# Reading a Nanobody Interface, One Variant at a Time

The target is a DUF6966 domain-containing protein from Actinomycetes.

Target sequence: MTDPDFDARLARLINSLDETVNLLLNHGESHWFKWATSCRAALHNNDAAAFDRALGAFGGMGTFNDLWILRVNGHAVEPDQESTVNERLTELRSLIWDDAMALRHELRASS

Starting nanobody, numbered sequentially along the chain shown: QVQLVESGGRLVQTGGSLRLSCAASGDTDSIDVVGWFRQAPGKEREFVAAIIWDDGGTYYADSVAGRFTISRDNAKNTVALQMNSLKPEDTAIYYCAAILAVGPGRTKNYWGQGTQVTVSS

Co-folded model of the target and the binder:
Amino acid sequence: MTDPDFDARLARLINSLDETVNLLLNHGESHWFKWATSCRAALHNNDAAAFDRALGAFGGMGTFNDLWILRVNGHAVEPDQESTVNERLTELRSLIWDDAMALRHELRASS
Amino acid sequence: QVQLVESGGRLVQTGGSLRLSCAASGDTDSIDVVGWFRQAPGKEREFVAAIIWDDGGTYYADSVAGRFTISRDNAKNTVALQMNSLKPEDTAIYYCAAILAVGPGRTKNYWGQGTQVTVSS
């Protein structure tokens, strides 16, 4: 089933993941970089599990939802850049969550 | 600990090709990702290319996609950056970095000393 709102939201999710990949690599975060590229690849391959894979990273402590890009954590970031970088990461987390949830809901409702 | 040594940087003409090498030694089994980064005079350091240590997956900055290729020689613990169709904008010091995930939300980054690439017009 092709829904223009579904397609637009899917494109936005992919763009948010692309920006997340770049942010994580530029700041030396490899674990969540690998997760983000895996999610992006699954979406490009129309893998039915892609939305569950993305949403699975959003949980309690130690998940993507709990990631902070900080020099004290070893990341390639200067202290005066930490606020700006983490503000953007927080925005990206919200965009990814909202779009993945909505897309999964629409996919499940159409089956 | 990981030690990294870059080599291969030199002067080359626009449109030319160059191969950089990064030799990794020490605790290389702990490496998660190796990346190439570059810094031109007066600019911030920027990401160029990355390779995932375990499965060989690659990722490139848009500015170099289709022109540069990152690869790993597992037998020698080396990572290469093949640079084709070079432009004056590619002039920079090129650094390799090993990125290690060492705990929840924690990383260590090891950097080489850099190798100068100069692309003349």

Every structure and every outcome here is computed, and no experiment has checked any of them.

## 1. I52→Q, L100→S, N109→D

How does the I52→Q, L100→S, N109→D variant stack up against the parent sequence, here the starting nanobody, on binding? Far behind it, according to the prediction, so the parent sequence stays.

In the parent, binder I52 in CDR2 packs against target F33 and K34. In CDR3, L100 only grazes target S30, while the N109 side chain hydrogen-bonds to the backbone of target G74. The variant gets no reliable placement on the target, so the new side chains have no contacts to read. A plausible factor is that polar glutamine is a poorer partner for F33 than greasy isoleucine, though the mutations came together and cannot be separated.

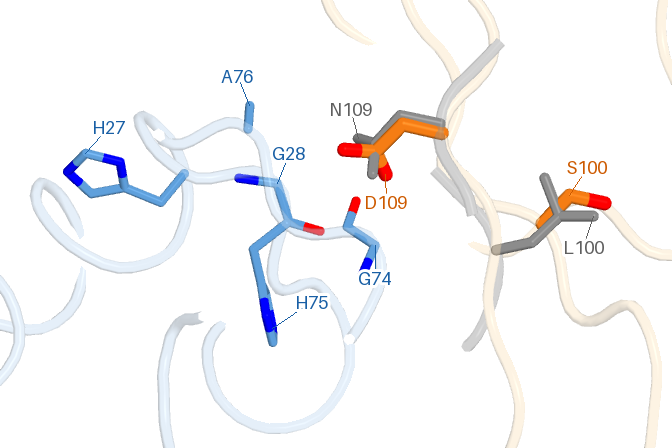
N109→D and L100→S laid onto the parent's pose, near target H27, G28, G74, H75 and A76, with the old side chains gray, the new ones orange and the target's residues blue. Only one of the repeated predictions is pictured each time, with dashes for its possible hydrogen bonds; the text follows the consensus of the predictions, so the two can differ.

## 2. Y59→S, R106→G, N109→T

Do Y59→S, R106→G and N109→T together improve complementarity at the interface with the target? No, binding is predicted to worsen, and the parent sequence carries on unchanged.

Binder Y59, in CDR2, packs on target V21, L25 and F33. S59 keeps only F33 from that group, although it picks up a hydrogen bond to target R40. In CDR3, T109 loses the hydrogen bond that N109 makes to the backbone of G74 and merely brushes G28. Position 106 touches N73 lightly before and after. Elsewhere, binder F47 gains packing on N22 and I99 on L25, evidently without making up the difference. Serine is probably too small to cover the apolar patch that tyrosine covers.

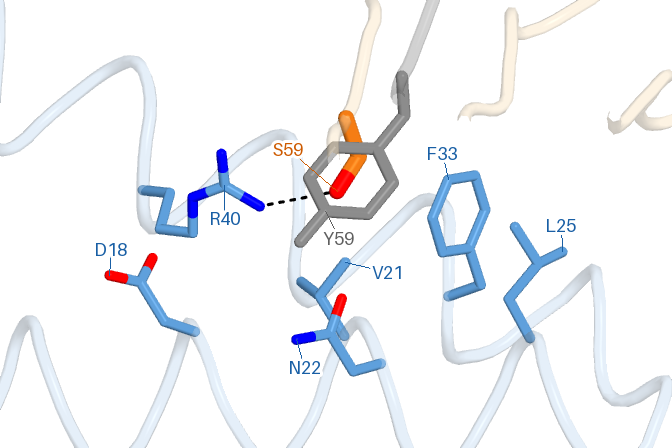
Y59→S, with target D18, V21, N22, L25, F33 and R40.

## 3. D32→R, V33→F, T107→I

Predict the consequence of D32→R, V33→F and T107→I for target engagement. Probably much weaker engagement; the parent sequence is kept.

In CDR1, binder D32 hydrogen-bonds to target S30 and forms a salt bridge with K34, while its neighbor V33 packs on S30 and F33. In CDR3, the T107 side chain hydrogen-bonds to the backbone of G28, its own backbone pairs with that of N73, and it packs on G74 and H75. None of this can be traced in the variant, whose modelled position is unreliable. The likeliest problem is charge: arginine at 32 would set a positive group near positively charged K34, where the parent has a negative one.

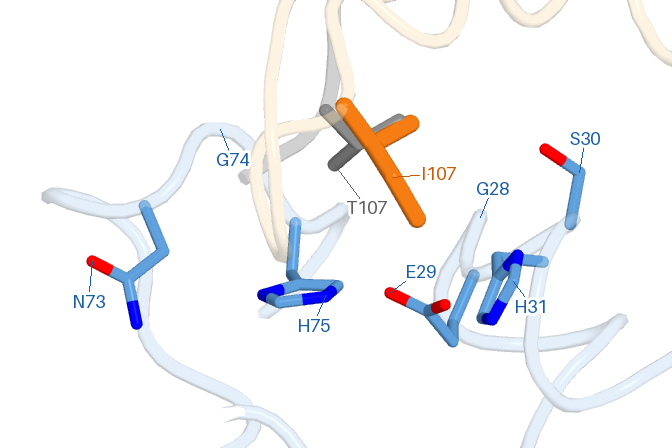
T107→I laid onto the parent's pose, with target G28, E29, S30, H31, N73, G74 and H75.

## 4. I52→L, G105→D, T107→S

Do I52→L, G105→D and T107→S leave the binding affinity of the binder intact? No, predicted affinity drops sharply, and the parent sequence remains the one to build on.

Two of these mutations look mild. Leucine at 52 is still apolar, as isoleucine is where it meets target F33 and K34, and serine at 107 keeps the hydroxyl of threonine. G105, in CDR3, sits lightly against target L67, N73 and H75, and here it gains a charged side chain. The model finds no dependable pose, so the contacts do not explain the fall. The new bulk and charge at 105 are reasonable suspects, but nothing isolates them.

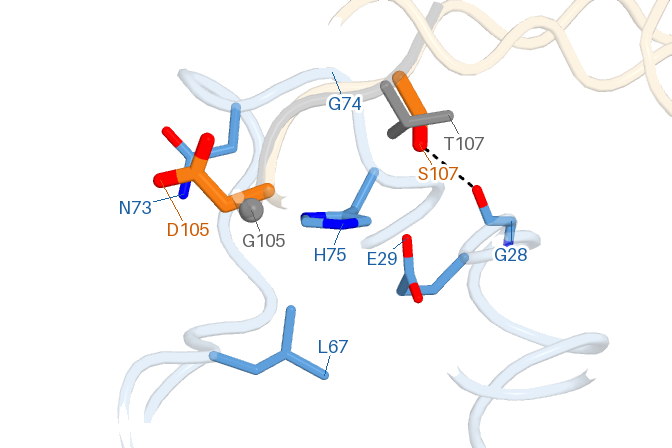
T107→S and G105→D, with target G28, E29, L67, N73, G74 and H75.

## 5. A50→L, I52→R, T107→D

Is the combination of A50→L, I52→R and T107→D a neutral change as far as binding goes? No, it is predicted to be strongly detrimental, and the parent sequence stands.

Binder A50, a small CDR2 residue, packs on target L25, and I52 beside it covers F33 and K34. T107 holds G28 and N73 through hydrogen bonds and packs on G74 and H75. With the variant's placement uncertain, no replacement contact can be credited to L50, R52 or D107. Arginine at 52 probably suits its surroundings badly, since it brings a positive charge toward K34 and gives up an apolar side chain next to F33.

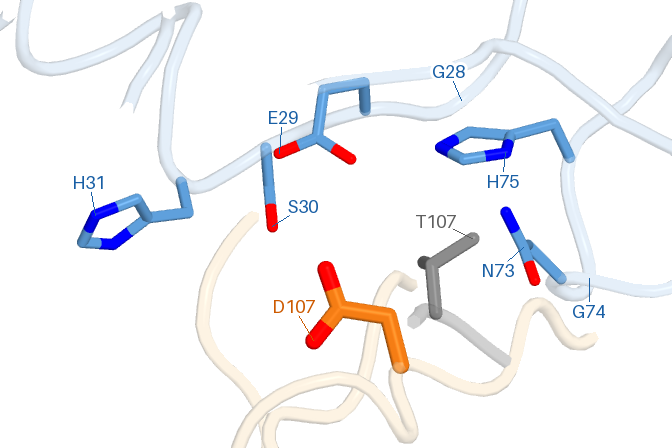
T107→D laid onto the parent's pose, with target G28, E29, S30, H31, N73, G74 and H75.

## 6. D32→E, I99→D, G105→D

Is binding impaired by D32→E, I99→D and G105→D? Yes, severely, by the model's estimate, so the parent sequence is retained.

Glutamate at 32 keeps the negative charge that D32 offers to target K34, but on a longer side chain. I99, in CDR3, packs on target G28 and S30, and aspartate replaces that apolar surface with a charge. G105, which lies lightly against L67, N73 and H75, becomes charged too. The variant cannot be placed with confidence. Losing the apolar side chain at 99 may well contribute, but its share cannot be separated from the others.

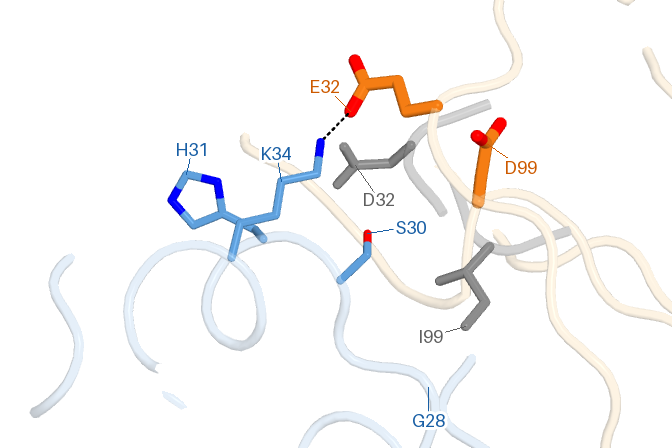
I99→D and D32→E, with target G28, S30, H31 and K34.

## 7. W53→D, I99→M, T107→Q

How does the W53→D, I99→M, T107→Q variant stack up against the parent sequence on binding? Ahead of it, the model predicts, and this variant becomes the new parent sequence.

The richest change is at 107. The Q107 side chain hydrogen-bonds to S30 and to the backbone of G28 and S30, and it packs on G28, E29 and G74. The backbone pairing with N73 survives, though packing on H75 goes. M99 keeps G28 but lets go of S30. Position 53, in CDR2, has no steady target contact before or after, yet its neighbor D54 gains a salt bridge with K34. N109 loses its hydrogen bond to G74. Glutamine's longer polar side chain probably helps it engage more of this stretch than threonine did, although the mutations were not tested apart.

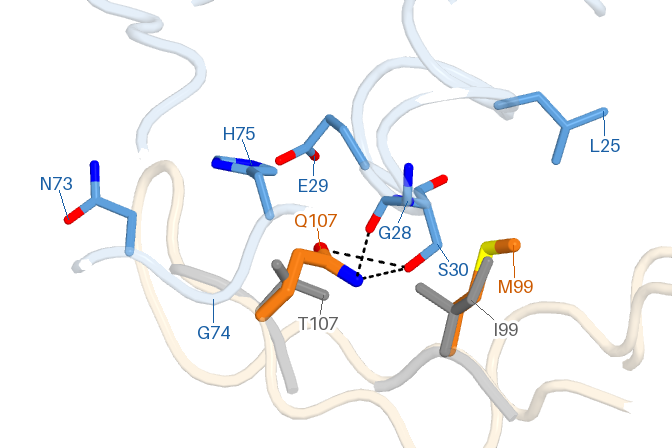
T107→Q and I99→M, with target L25, G28, E29, S30, N73, G74 and H75.

## 8. V33→P, R106→Q, Q107→K

Do V33→P, R106→Q and Q107→K together improve complementarity at the interface with the target? No, binding is predicted to worsen greatly, and the parent sequence does not change.

Binder V33 packs on target S30 and F33, and R106 only skims N73. Q107 is the busy residue, bonded to G28, S30 and N73 and packed against E29 and G74. The variant's pose is too uncertain to show whether K107 keeps any of this. Lysine trades a neutral side chain for a positively charged one, which may not suit a site that glutamine fills so well, but the proline at 33 could matter just as much.

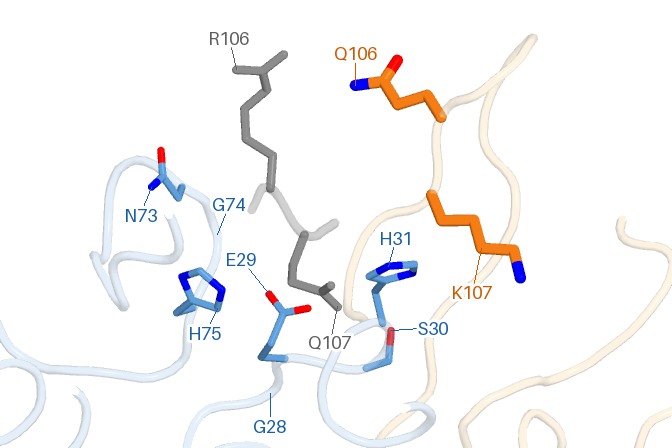
Q107→K and R106→Q laid onto the parent's pose, with target G28, E29, S30, H31, N73, G74 and H75.

## 9. L100→V, G103→N, K108→Q

Predict the consequence of L100→V, G103→N and K108→Q for target engagement. Probably stronger engagement, and the variant takes over as the parent sequence.

The mutated CDR3 residues themselves do little at the interface. Position 100 grazes target S30 as either leucine or valine, and positions 103 and 108 have no steady target contact in either form. The visible gain is at an unmutated neighbor: binder P104 now packs on target H31 and W32. The benefit therefore looks indirect, perhaps through a shift in the loop, but the contacts do not show which mutation is responsible.

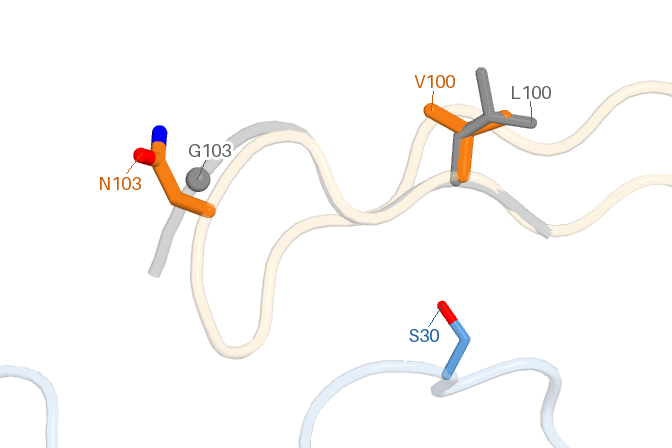
L100→V and G103→N, with target S30.

## 10. I52→D, M99→W, P104→H

Do I52→D, M99→W and P104→H leave the binding affinity of the binder intact? No, affinity is predicted to drop steeply, and the parent sequence is carried forward as it was.

All of the replaced residues are in use. I52 packs on target F33 and K34, M99 on L25, G28 and S30, and P104 on H31 and W32. No trustworthy pose emerges for the variant, so what D52, W99 and H104 do is unknown. Aspartate could in principle attract K34, but it gives up the apolar surface beside F33, which is a likely cost. The much larger tryptophan at 99 may also fit poorly.

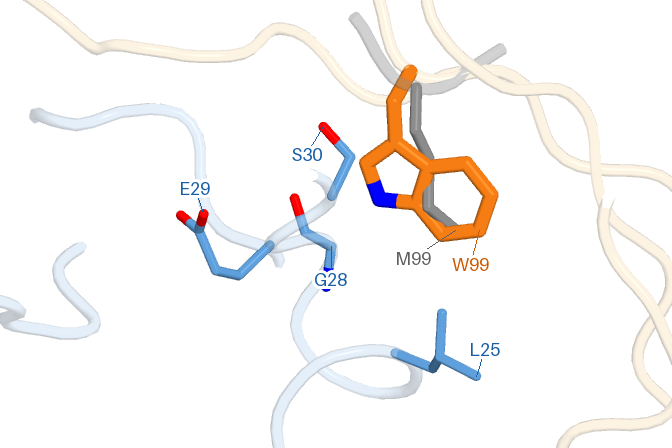
M99→W, with target L25, G28, E29 and S30.

## 11. I52→L, G105→P, Q107→V

Is the combination of I52→L, G105→P and Q107→V a neutral change as far as binding goes? No, it is expected to be highly detrimental, so the parent sequence holds its place.

G105 lies lightly along target E29, W32, L67, W68, N73 and H75, and proline there is bulkier and stiffer. At 107, valine cannot reproduce the side-chain hydrogen bonds that glutamine makes to S30 and to the backbone of G28 and S30. That loss is the clearest candidate for the predicted collapse. The model offers no firm pose to confirm it, and L52 changed at the same time.

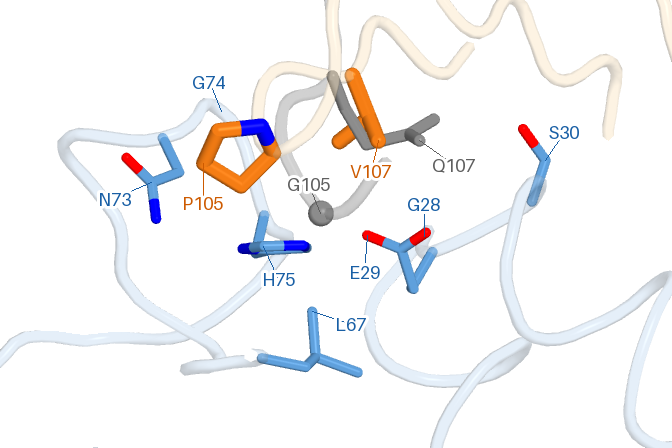
Q107→V and G105→P, with target G28, E29, S30, L67, N73, G74 and H75.

## 12. P104→F, Q107→T, N109→F

Is binding impaired by P104→F, Q107→T and N109→F? Yes, badly, in the model's view, and the parent sequence is left alone.

Threonine at 107 restores the starting residue, which is shorter than glutamine. N109 currently hydrogen-bonds through its side chain to the backbone of target G28, and phenylalanine has no polar group to do the same. P104, packed on H31 and W32, gives way to a larger aromatic. The variant has no settled position on the target, so the lost hydrogen bonding at 109 is a sensible inference rather than an observed cause.

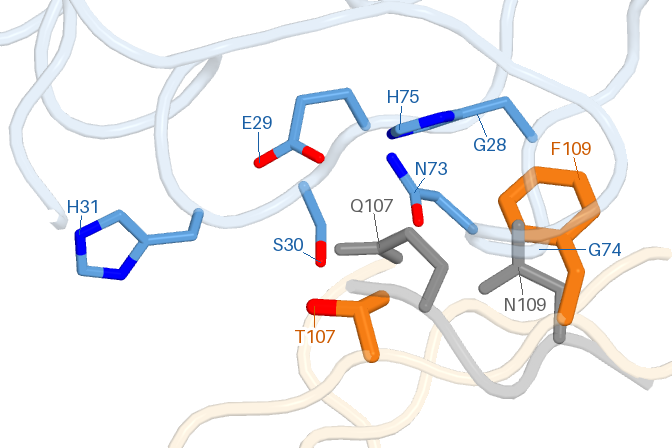
Q107→T and N109→F laid onto the parent's pose, with target G28, E29, S30, H31, N73, G74 and H75.

## 13. I52→V, G105→R, N109→M

How does the I52→V, G105→R, N109→M variant stack up against the parent sequence on binding? Behind it, by prediction, and the parent sequence stays in place.

This variant can be read in detail. V52 still packs on target F33 but loses K34. R105 reaches target D66, packing on it and forming a salt bridge. M109 packs on G28 but drops the hydrogen bond that N109 makes to its backbone. Binder P104 adds a hydrogen bond from its own backbone to W32. The new charge pair apparently does not repay what is lost, and the missing hydrogen bond at 109 may be part of the price.

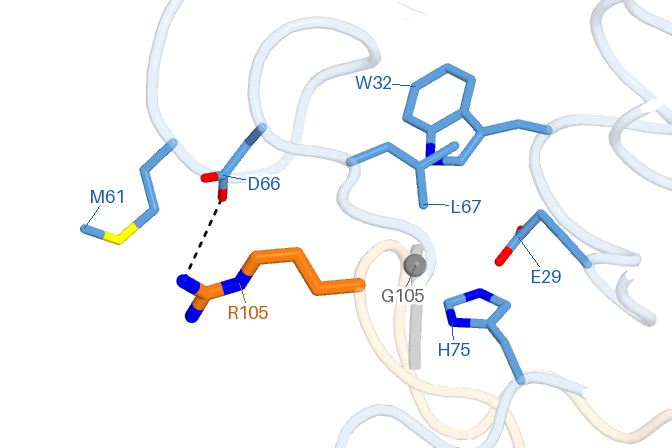
G105→R, with target E29, W32, M61, D66, L67 and H75.

## 14. Y59→F, P104→R, N109→R

Do Y59→F, P104→R and N109→R together improve complementarity at the interface with the target? No, binding is predicted to worsen by a wide margin, and the parent sequence persists.

Binder Y59 packs on target F33 and T37, and phenylalanine differs from it only by a missing hydroxyl. The other changes are more drastic. Arginine replaces P104, which packs on H31 and W32, and also N109, which hydrogen-bonds to the backbone of G28. No reliable pose shows where these side chains go. Bulky positive charges in place of compact neutral residues are the likelier trouble, though the variant cannot prove it.

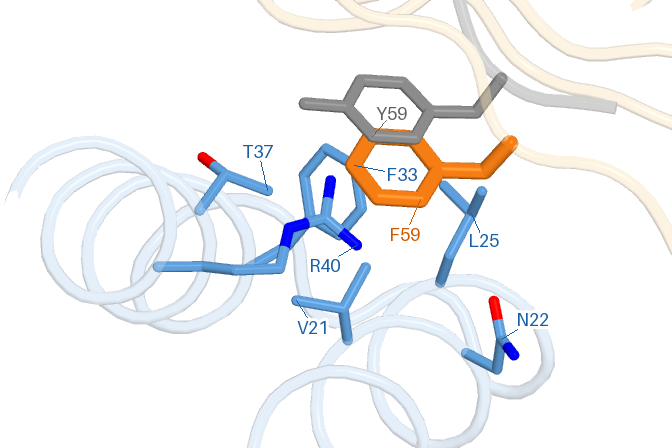
Y59→F, with target V21, N22, L25, F33, T37 and R40.

## 15. A50→R, I52→W, Y59→S

Predict the consequence of A50→R, I52→W and Y59→S for target engagement. Probably far weaker engagement, which leaves the parent sequence where it was.

These mutations all fall in CDR2, on the face that meets the target's helices. A50 packs on target L25, I52 on F33 and K34, and Y59 on F33 and T37. The result is a variant that the model cannot place with any assurance. Arginine at 50 puts a large charged group where a small apolar one meets leucine, a probable mismatch, while serine at 59 again gives up an aromatic ring.

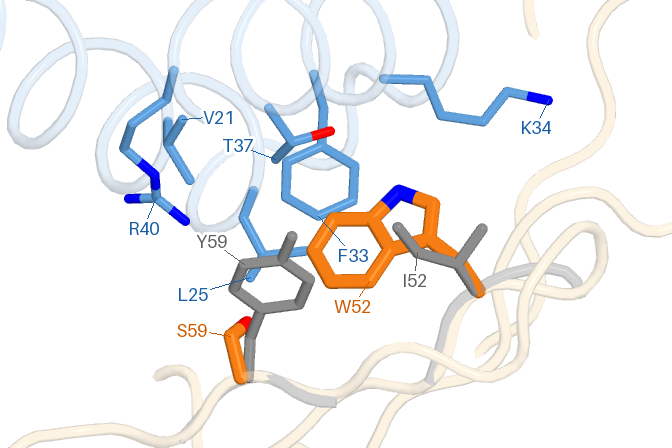
I52→W and Y59→S laid onto the parent's pose, with target V21, L25, F33, K34, T37 and R40.

## 16. I52→P, Y59→F, R106→Y

Do I52→P, Y59→F and R106→Y leave the binding affinity of the binder intact? No, affinity is predicted to increase, and this variant replaces the parent sequence.

F59 packs on target V21, L25, F33 and T37, where Y59 met only F33 and T37. P52 keeps F33 but gives up K34, which instead gains a salt bridge with binder D53. Y106 packs on N73, which R106 merely brushed. Farther off, binder W111 gains packing on A76, while V33 loses S30. The fully apolar ring of phenylalanine probably suits the patch around V21, L25 and F33, but the credit is shared among mutations that were never separated.

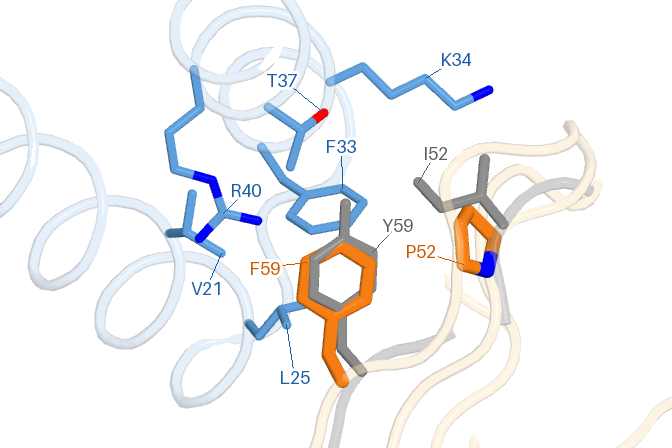
Y59→F and I52→P, with target V21, L25, F33, K34, T37 and R40.

## The finished design

The last variant is the overall best, with predicted binding far stronger than that of the starting nanobody.

Final sequence: QVQLVESGGRLVQTGGSLRLSCAASGDTDSIDVVGWFRQAPGKEREFVAAIPDDDGGTFYADSVAGRFTISRDNAKNTVALQMNSLKPEDTAIYYCAAMVAVNPGYQQNYWGQGTQVTVSS

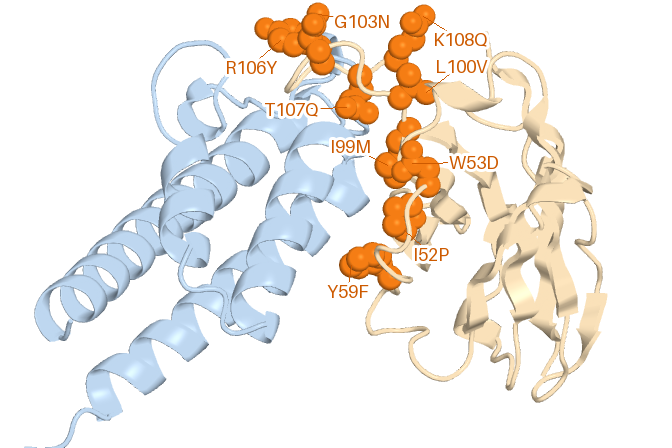
The whole final complex, with the target pale blue, the binder pale orange and the side chains that differ from the start shown as orange spheres.

## What this target wants from a binder

The predictions favor a polar, hydrogen-bonding residue at binder position 107, facing target G28, S30 and N73. Glutamine is the best choice seen; isoleucine, serine, aspartate, lysine, valine and a return to threonine all sit in losing variants. N109 supports the same region, and no replacement for it appears in a winner.

Near target K34, they favor negative charge. D32 supplies it throughout, D53 joins in the final design, and both arginine and glutamate at 32 belong to losing variants.

Against V21, L25 and F33, they favor apolar and aromatic surface: F59, with F47 and a small A50 alongside. Serine at 59 loses both times it appears. Phenylalanine there appears in one losing variant and one winning one, so its company matters. Position 52 is less settled: proline is in the final design, yet leucine, valine and tryptophan, also apolar, all appear in losers.

In CDR3, M99 and P104 provide neutral packing on L25, G28, H31 and W32, and G105 is best left without a side chain. Charged replacements at 99, 104 and 105 all come in losing variants, even where arginine at 105 finds a salt bridge. Because mutations were always made in groups, these are leanings to test one at a time, not settled rules.